# Reshaping an antibody's interface with a T9SS sorting domain protein

Our target was a T9SS type A sorting domain-containing protein from the Bacteroidota/Chlorobiota group, possibly just one domain of it: MHSPTSAKREAPWTAPEVAEVVVAPNPTNGKTIIRCTAVAVPEAVVDIVDLQGNIVATQRGVTTADKTLEVEFNASDVAAGTYHYRVSADRKQLATGSFTVIK

Our starting binder was an antibody Fv, with a heavy and a light variable domain: VH: EVKLVESGGGLVQPGGSLTLSCATSGFTFKKYLIYWVRQTPEKRLEWVAYIDRNGNETYYSDAVKGRFTISRDNAKNTLFLQMSRLKSEDTAVYYCARYQSQALRYWGQGTSVTVSS VL: DVVMTQTPLSLPVSLGDQASISCRSSQSLVDFYGTNSLHWYLQKPGQSPKLLIYKVSNRASGVPDRFSGSGSGTDFTLKISRVEAEDLGVYFCSQIFMPPYVTFGGGTKLEIK

Structure prediction before any mutation:
Amino acid sequence: MHSPTSAKREAPWTAPEVAEVVVAPNPTNGKTIIRCTAVAVPEAVVDIVDLQGNIVATQRGVTTADKTLEVEFNASDVAAGTYHYRVSADRKQLATGSFTVIK
Amino acid sequence: EVKLVESGGGLVQPGGSLTLSCATSGFTFKKYLIYWVRQTPEKRLEWVAYIDRNGNETYYSDAVKGRFTISRDNAKNTLFLQMSRLKSEDTAVYYCARYQSQALRYWGQGTSVTVSS
Amino acid sequence: DVVMTQTPLSLPVSLGDQASISCRSSQSLVDFYGTNSLHWYLQKPGQSPKLLIYKVSNRASGVPDRFSGSGSGTDFTLKISRVEAEDLGVYFCSQIFMPPYVTFGGGTKLEIK
Repeated sequence: MHSPTSAKREAPWTAPEVAEVVVAPNPTNGKTIIRCTAVAVPEAVVDIVDLQGNIVATQRGVTTADKTLEVEFNASDVAAGTYHYRVSADRKQLATGSFTVIK
Repeated sequence: EVKLVESGGGLVQPGGSLTLSCATSGFTFKKYLIYWVRQTPEKRLEWVAYIDRNGNETYYSDAVKGRFTISRDNAKNTLFLQMSRLKSEDTAVYYCARYQSQALRYWGQGTSVTVSS
Repeated sequence: DVVMTQTPLSLPVSLGDQASISCRSSQSLVDFYGTNSLHWYLQKPGQSPKLLIYKVSNRASGVPDRFSGSGSGTDFTLKISRVEAEDLGVYFCSQIFMPPYVTFGGGTKLEIK
């Protein structure tokens, strides 16, 4: 489960439209899968961003009937380090998080 | 020495077509996301289109969606904007601009497109 | 759909004056890094826009220290401590809170009285 802290410090936790994102393998030295569940949109885009804010990959996923969306990222062509993912659709950020690339 | 040079602008009638090019040098083109941005005669700046590093993901502003196609040739370090069904509202100077670290860091000199009957 | 509002539209100054330009966004520009995705560009007469300040307060390479940016959330300011002739032109603020979506302010023309 990703952090529920998208609201103010006193705001109650509310159920997000994308409830959980798992990156596996994490760490990764090659291909990894970014898997989103409880996805309420028919498709979404996953951007992979380095710590400088550069987008190193963009992957589009289609949501399956069980409300799951998966995209593949191939880490072979990027430097080792911490990377962020951003899941978005319809001009809205649905989820963010991080994972580690090793070599 | 980052350079972006737009070309292919001109005068065109409404309903016509035009393809713009952006030749780049001084950087590893295939590593960067690139925008087309236009400046209207009223001097307003508007994003037009965006393409990811490998050309797989393309995005368009609502004003041009369905009429314009952005593409890139990474072997030739060149970005393209194919424009069709042009309208007077498309009259602008068109720039290519390199996205870097959340900003449009480098801009070309622009190429002028005039859509007039 | 983030609207960027710049004021003033025209800013006449004498050389050596301080100048201040305001930019307001219709929503918070804090990105997922916890920084604000607000940038300033200068377009000198006859030229294309050039990046002046990125992420509120970071000067681009070669930009003199008389330029400073400040603000957070929705309200941002560009200041020029001592205007020089080479600073004349049109200043634009811009946001890229979530690529690919970019919007620009309407511009502020800095010109001599």

The site combined strand residues, including target Val49, Val56, Thr58, Arg60, His84 and Arg86, with loops carrying Gly53, Asn54, Ile55 and Arg91. The heavy chain lay mainly along the stretch from Asn54 to Arg60, the light chain covered Val49, His84 and Arg86, and both reached Ile55 and Arg91.

Every structure and change in binding here came from computation, and none was observed in an experiment. Numbering runs sequentially along each chain, and antibody residues are labeled heavy or light. Each step was compared with the parent sequence, meaning the best design up to that point.

## 1. Heavy Leu33→Arg, Arg53→Lys and Tyr99→Ile, with light Phe32→Tyr

When these replacements were modeled together, the complex was severely destabilized. In the parent, heavy Leu33 and Tyr99 rested against target Ile55, heavy Arg53 hydrogen-bonded to the Val56 backbone, and light Phe32 lay across His84, Arg86 and Thr96. The variant could not be placed reliably, so its contacts were unknown. A charge beside greasy Ile55 may have been costly, but no single replacement could be blamed.

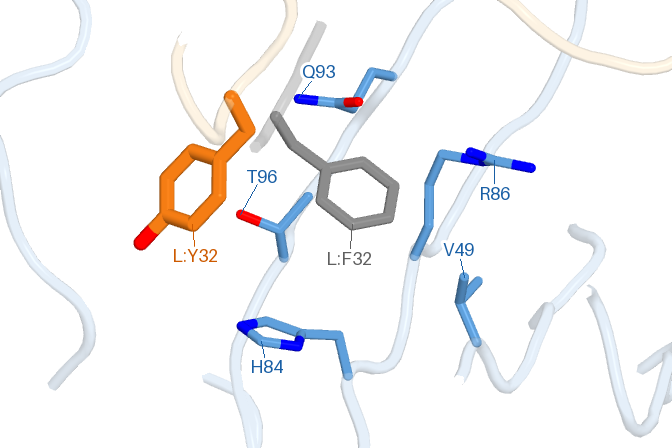
Light Phe32→Tyr near target His84, Arg86 and Thr96, overlaid on the earlier pose, with the old side chain gray, the new one orange and target residues blue. Throughout, dashed lines are the polar contacts of just the one model drawn; the description keeps to bonds found in a majority of the models.

## 2. Heavy Arg53→Ser, Tyr59→Phe and Ser101→Pro, with light Pro99→Asn

We introduced this set, and what we got was a steep decline in predicted binding. Again no trustworthy pose emerged. Heavy Tyr59 had only grazed the target, but heavy Arg53 had held Val56, the heavy Ser101 backbone had hydrogen-bonded to Asn54, and light Pro99 had leaned on Ile55. Disturbing the grip on those neighboring target residues all at once was perhaps too much.

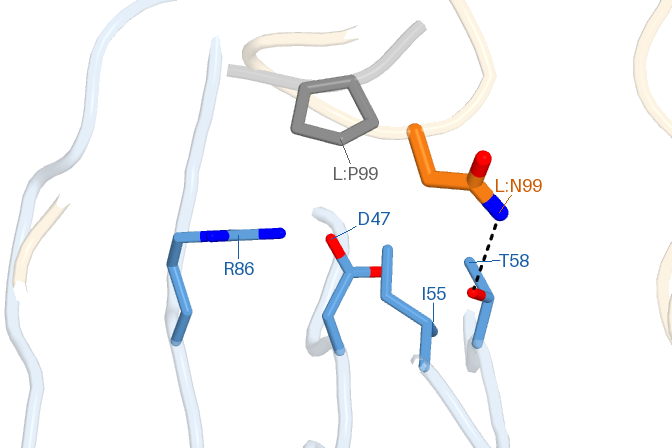
Light Pro99→Asn with target Asp47, Ile55, Thr58 and Arg86.

## 3. Light Tyr101→Gln

After light Tyr101→Gln, the modeled interface was plausibly less stable. The tyrosine, in CDR-L3, had lain against target Arg91, which glutamine hardly reached. An aromatic ring offers arginine a broad, electron-rich face, and a flexible amide was probably a poor substitute. The parent sequence stayed.

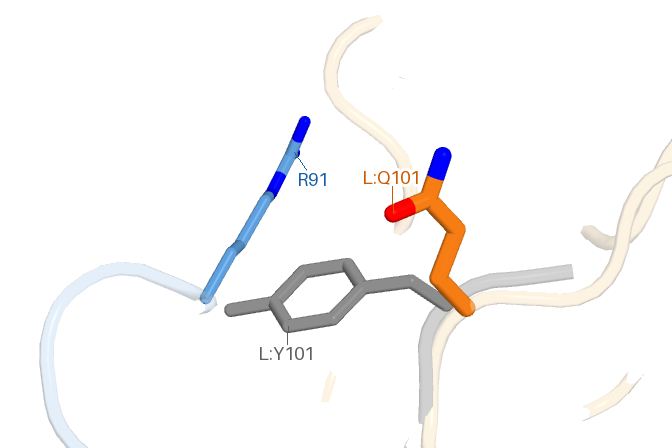
Light Tyr101→Gln beside target Arg91.

## 4. Light Phe32→Ser

The light Phe32→Ser variant showed poorer predicted binding. Serine kept the contact with target Thr96 and made a hydrogen bond to Gln93, but let go of His84 and Arg86. The new bond apparently could not repay the surface that this CDR-L1 ring had covered.

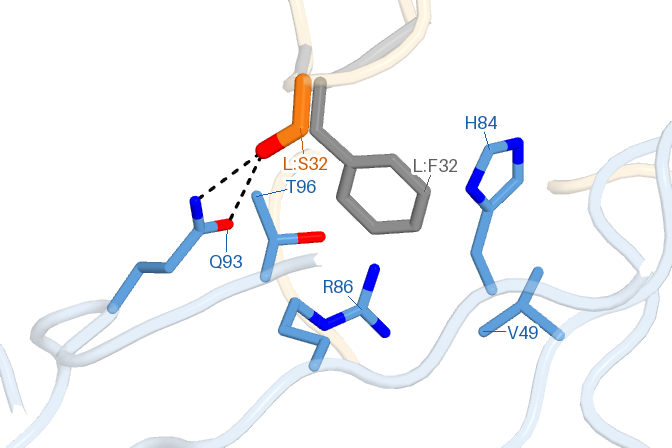
Light Phe32→Ser with target His84, Arg86, Gln93 and Thr96.

## 5. Light Pro99→Gly

With light Pro99→Gly, the binder was expected to bind the target less well. Proline's contact with target Ile55 gave way to a backbone hydrogen bond with Asp47. The heavy chain picked up contacts with Asn54, Thr58 and Gln59, while light Tyr33 lost Val49. Giving up a nonpolar contact and loosening CDR-L3 may have outweighed the gains.

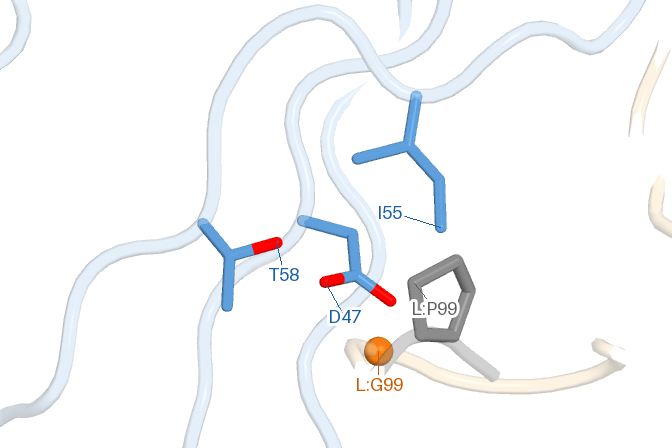
Light Pro99→Gly near target Asp47, Ile55 and Thr58, with the old binder laid onto the new pose.

## 6. Heavy Arg53→Pro

If heavy Arg53→Pro were made, the model suggested, binding would probably be compromised. Proline still touched target Val56, but it had no donor for the backbone hydrogen bond. Nearby in CDR-H2, heavy Tyr50 and Asp52 gained hydrogen bonds to Thr58, evidently without making up for the arginine.

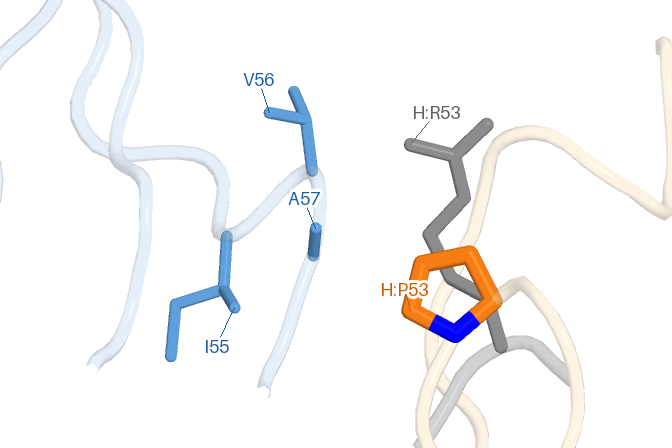
Heavy Arg53→Pro with target Ile55, Val56 and Ala57.

## 7. Light Met98→Gln

When light Met98→Gln was modeled, the complex was badly destabilized. Methionine had nestled against target Arg91 and Lys92, and with glutamine no dependable pose was found. The two side chains are similar in length, so polarity was the likelier problem. Arginine and lysine have long hydrocarbon stems, which can favor a nonpolar neighbor despite their charged tips.

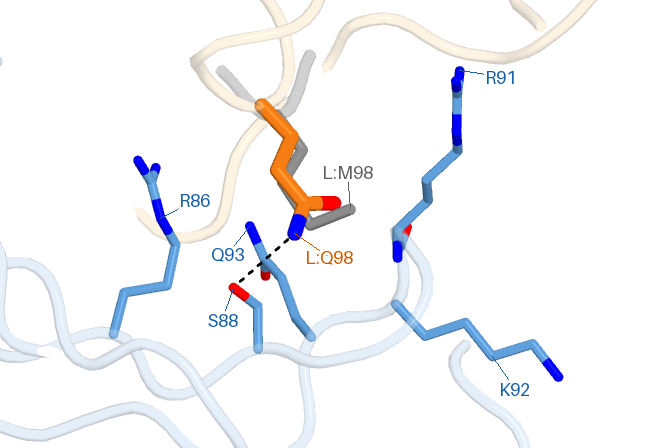
Light Met98→Gln with target Arg86, Arg91, Lys92 and Gln93.

## 8. Heavy Asp52→Thr

Introducing heavy Asp52→Thr gave us an improvement in predicted binding. Aspartate had only brushed target Thr58, whereas threonine settled against it, and heavy Asn56 gained a hydrogen bond to the Thr58 backbone. A neutral side chain with a methyl group was probably easier to tuck against this strand than a carboxylate. This variant became the parent sequence.

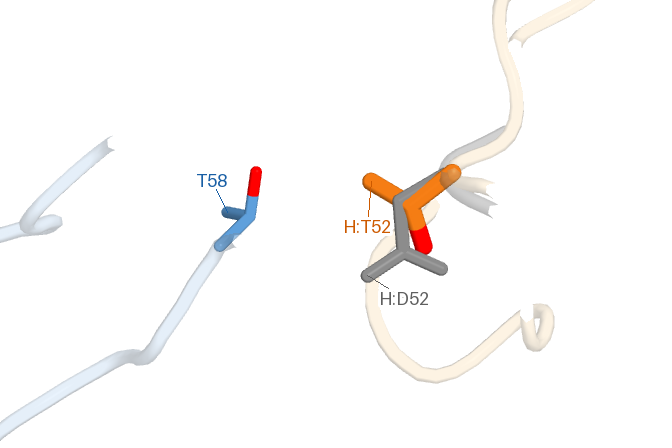
Heavy Asp52→Thr beside target Thr58.

## 9. Heavy Arg53→Phe

The computed interface after heavy Arg53→Phe was plausibly less stable. In this parent, arginine simply rested on target Val56, while phenylalanine spread over Ile55, Val56 and Ala57. The contacts therefore did not explain the decline. As with proline, arginine's charge or its capacity for hydrogen bonding may have been missed.

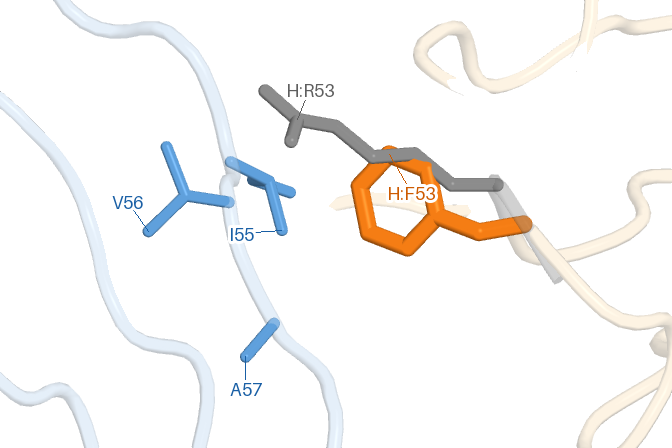
Heavy Arg53→Phe with target Ile55, Val56 and Ala57.

## 10. Heavy Gln100→Trp

The heavy Gln100→Trp variant showed essentially unchanged predicted binding. Tryptophan reached from CDR-H3 to lie against target Asn54, which glutamine had only skimmed. Covering a polar loop residue with a large ring seemed to earn little, and we kept the parent.

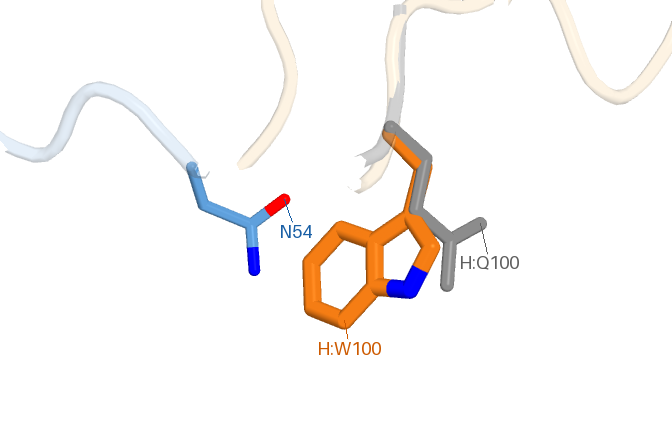
Heavy Gln100→Trp beside target Asn54.

## 11. Light Tyr33→Leu

With light Tyr33→Leu, the binder was predicted to bind better. Tyrosine had touched target Val49 and His84 and hydrogen-bonded to the Asp50 backbone, and leucine retained only His84. Losing contacts could hardly explain a gain, though a smaller side chain may have fitted more comfortably here. The replacement was carried into the new parent sequence.

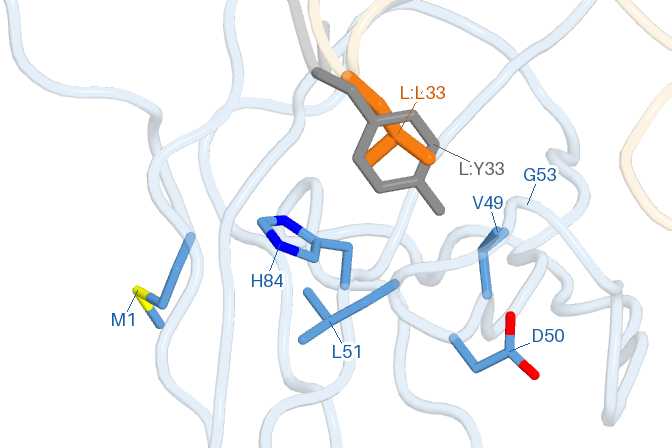
Light Tyr33→Leu with target Val49, Asp50, Gly53 and His84.

## 12. Heavy Leu33→Ile, Arg53→Ser and Glu57→Asp, with light Pro99→Asp

If these replacements were made, predicted binding would probably be heavily compromised. Heavy Ile33 still met target Ile55, but heavy Ser53 lost Val56. Heavy Asp57 kept the salt bridge to Arg60 without the longer glutamate's close fit against Thr58 and Arg60. Light Asp99 traded Ile55 for a salt bridge to Arg91.

Elsewhere, light Phe97 gained contacts with Val49 and Arg86, but light Met98 slipped off Arg91 and Gln93, and heavy Asn56 lost its bond to Thr58. The added charge pairing did not rescue the set, though we could not apportion the damage.

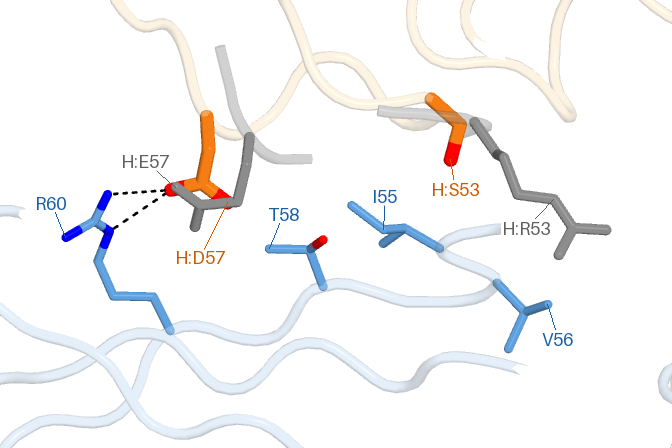
Heavy Glu57→Asp and Arg53→Ser with target Ile55, Val56, Thr58 and Arg60.

## 13. Heavy Tyr32→Phe, Leu33→Val and Ile34→Met, with light Phe97→Leu

When this group was modeled, the complex was stabilized. Heavy Val33 touched target Ile55, as leucine had. Heavy positions 32 and 34 made no lasting target contact before or after, and light position 97 still only grazed Arg86. The contacts left the gain unexplained, though a subtle reshaping of CDR-H1 was one possibility. All four replacements entered the parent sequence, with none individually credited.

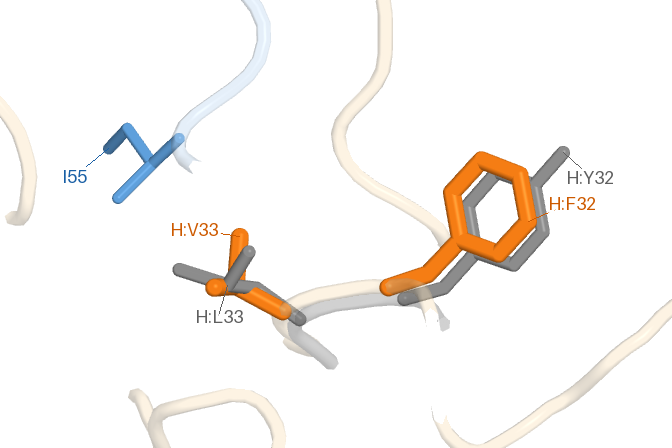
Heavy Leu33→Val and Tyr32→Phe, shown with target Ile55.

## 14. Heavy Ser101→Leu, with light Phe32→Met, Leu97→Trp and Pro99→Phe

We introduced these replacements and got no real shift in predicted binding. Light Met32 preserved the ring's contacts with target Val49, His84, Arg86 and Thr96. Light Phe99 kept Ile55, added Asp47, Val49 and Arg86, and made a backbone hydrogen bond to Arg86.

Against that, light Trp97 found no steady partner and heavy Leu101 lost the bond to Asn54. The salt bridge from heavy Asp62 to Arg91 also went, as did the hydrogen bond from light Lys55 to the Gln52 backbone. Gains and losses may have canceled, and the parent stayed.

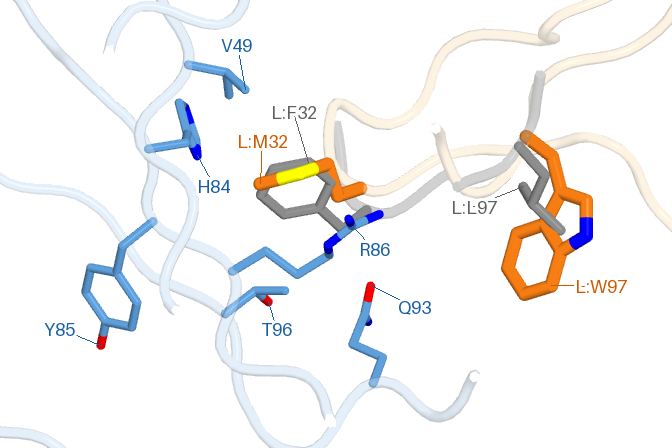
Light Phe32→Met and Leu97→Trp with target Val49, His84, Arg86 and Thr96.

## 15. Heavy Glu57→Gln, Tyr99→His and Ser101→Gly, with light Leu33→Tyr

After these replacements, the modeled interface was plausibly far less stable. Heavy Gln57 stayed on target Thr58 but lost Arg60 and the salt bridge. Heavy His99 left Ile55 for Gly53 and a hydrogen bond to Asn54, while heavy Gly101 lost its own bond to Asn54.

The restored light Tyr33 touched Leu51 and hydrogen-bonded to His84, but light Phe32 lost Val49 and light Lys55 lost its bond to Gln52. Step 11 made that tyrosine a suspect, although the losses at Arg60 and Ile55 could have mattered as much.

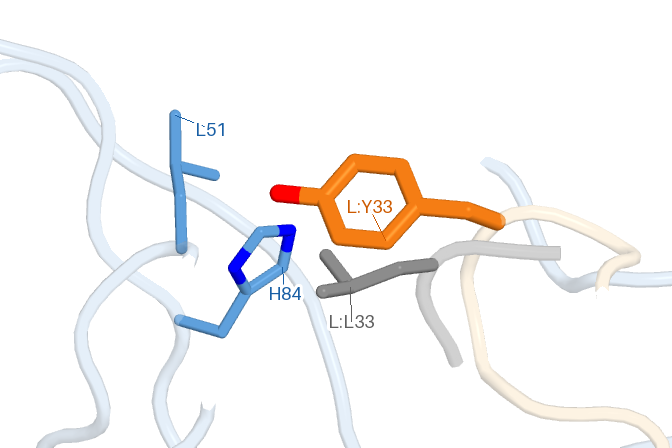
Light Leu33→Tyr near target Leu51 and His84, with the old binder laid onto the new pose.

## 16. Light Phe32→Leu

The light Phe32→Leu variant showed about the same predicted binding. Leucine held target His84 and Thr96 while releasing Val49 and Arg86. Taken with serine's decline and the methionine in step 14, this suggested that nonpolar bulk mattered more here than aromaticity. The parent was retained.

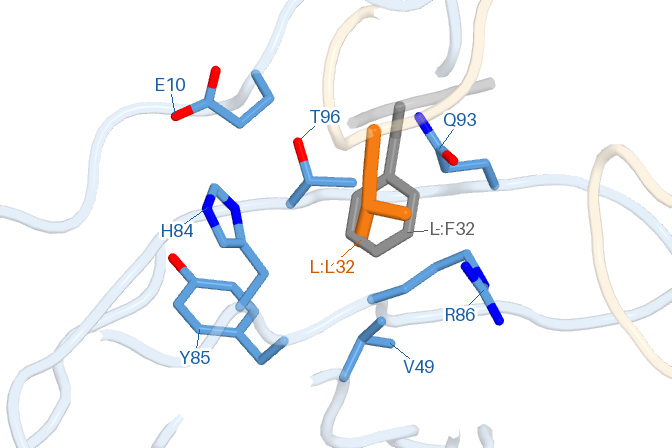
Light Phe32→Leu with target Val49, His84, Arg86 and Thr96.

## What this target wanted from a binder

The best design came from step 13 and was predicted to bind far better than the start. It carried heavy Tyr32→Phe, Leu33→Val, Ile34→Met and Asp52→Thr, with light Tyr33→Leu and Phe97→Leu.

Its sequence was: VH: EVKLVESGGGLVQPGGSLTLSCATSGFTFKKFVMYWVRQTPEKRLEWVAYITRNGNETYYSDAVKGRFTISRDNAKNTLFLQMSRLKSEDTAVYYCARYQSQALRYWGQGTSVTVSS VL: DVVMTQTPLSLPVSLGDQASISCRSSQSLVDFLGTNSLHWYLQKPGQSPKLLIYKVSNRASGVPDRFSGSGSGTDFTLKISRVEAEDLGVYFCSQILMPPYVTFGGGTKLEIK

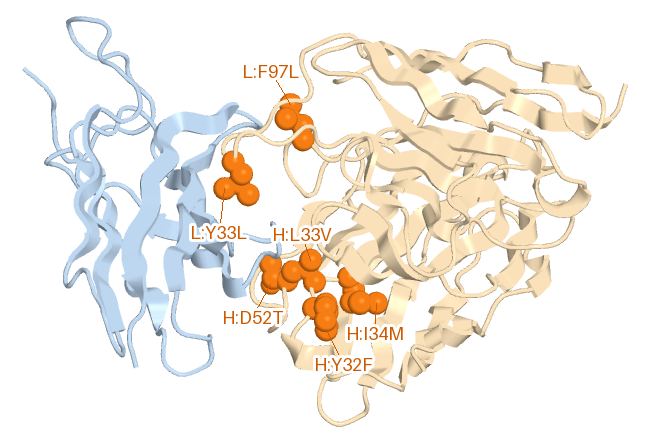
The whole final complex, with the target pale blue, the binder pale orange and side chains that differ from the start as orange spheres.

The predictions favored nonpolar cover for target Ile55, supplied by heavy Val33, heavy Tyr99 and light Pro99. Along the adjoining strand, they favored heavy Arg53 at Val56 and a small, neutral heavy Thr52 at Thr58, with heavy Asn56 bonding to the backbone. Heavy Glu57 paired with Arg60 and heavy Ser101 bonded to Asn54, although both were only ever replaced in combinations.

Around target Arg91, the predictions favored nonpolar light Met98 and aromatic light Tyr101, accompanied by salt bridges from heavy Asp62 and light Asp1. Near His84, they favored a sizable nonpolar residue at light 32 and leucine over tyrosine at light 33.

They argued against polar substitutes at light 32 and 98, losing the ring at light 101, glycine at light 99, and giving up heavy Arg53. Extra contacts alone were a poor guide: this site seemed to prefer modest, well-fitting side chains around anchors that were left intact.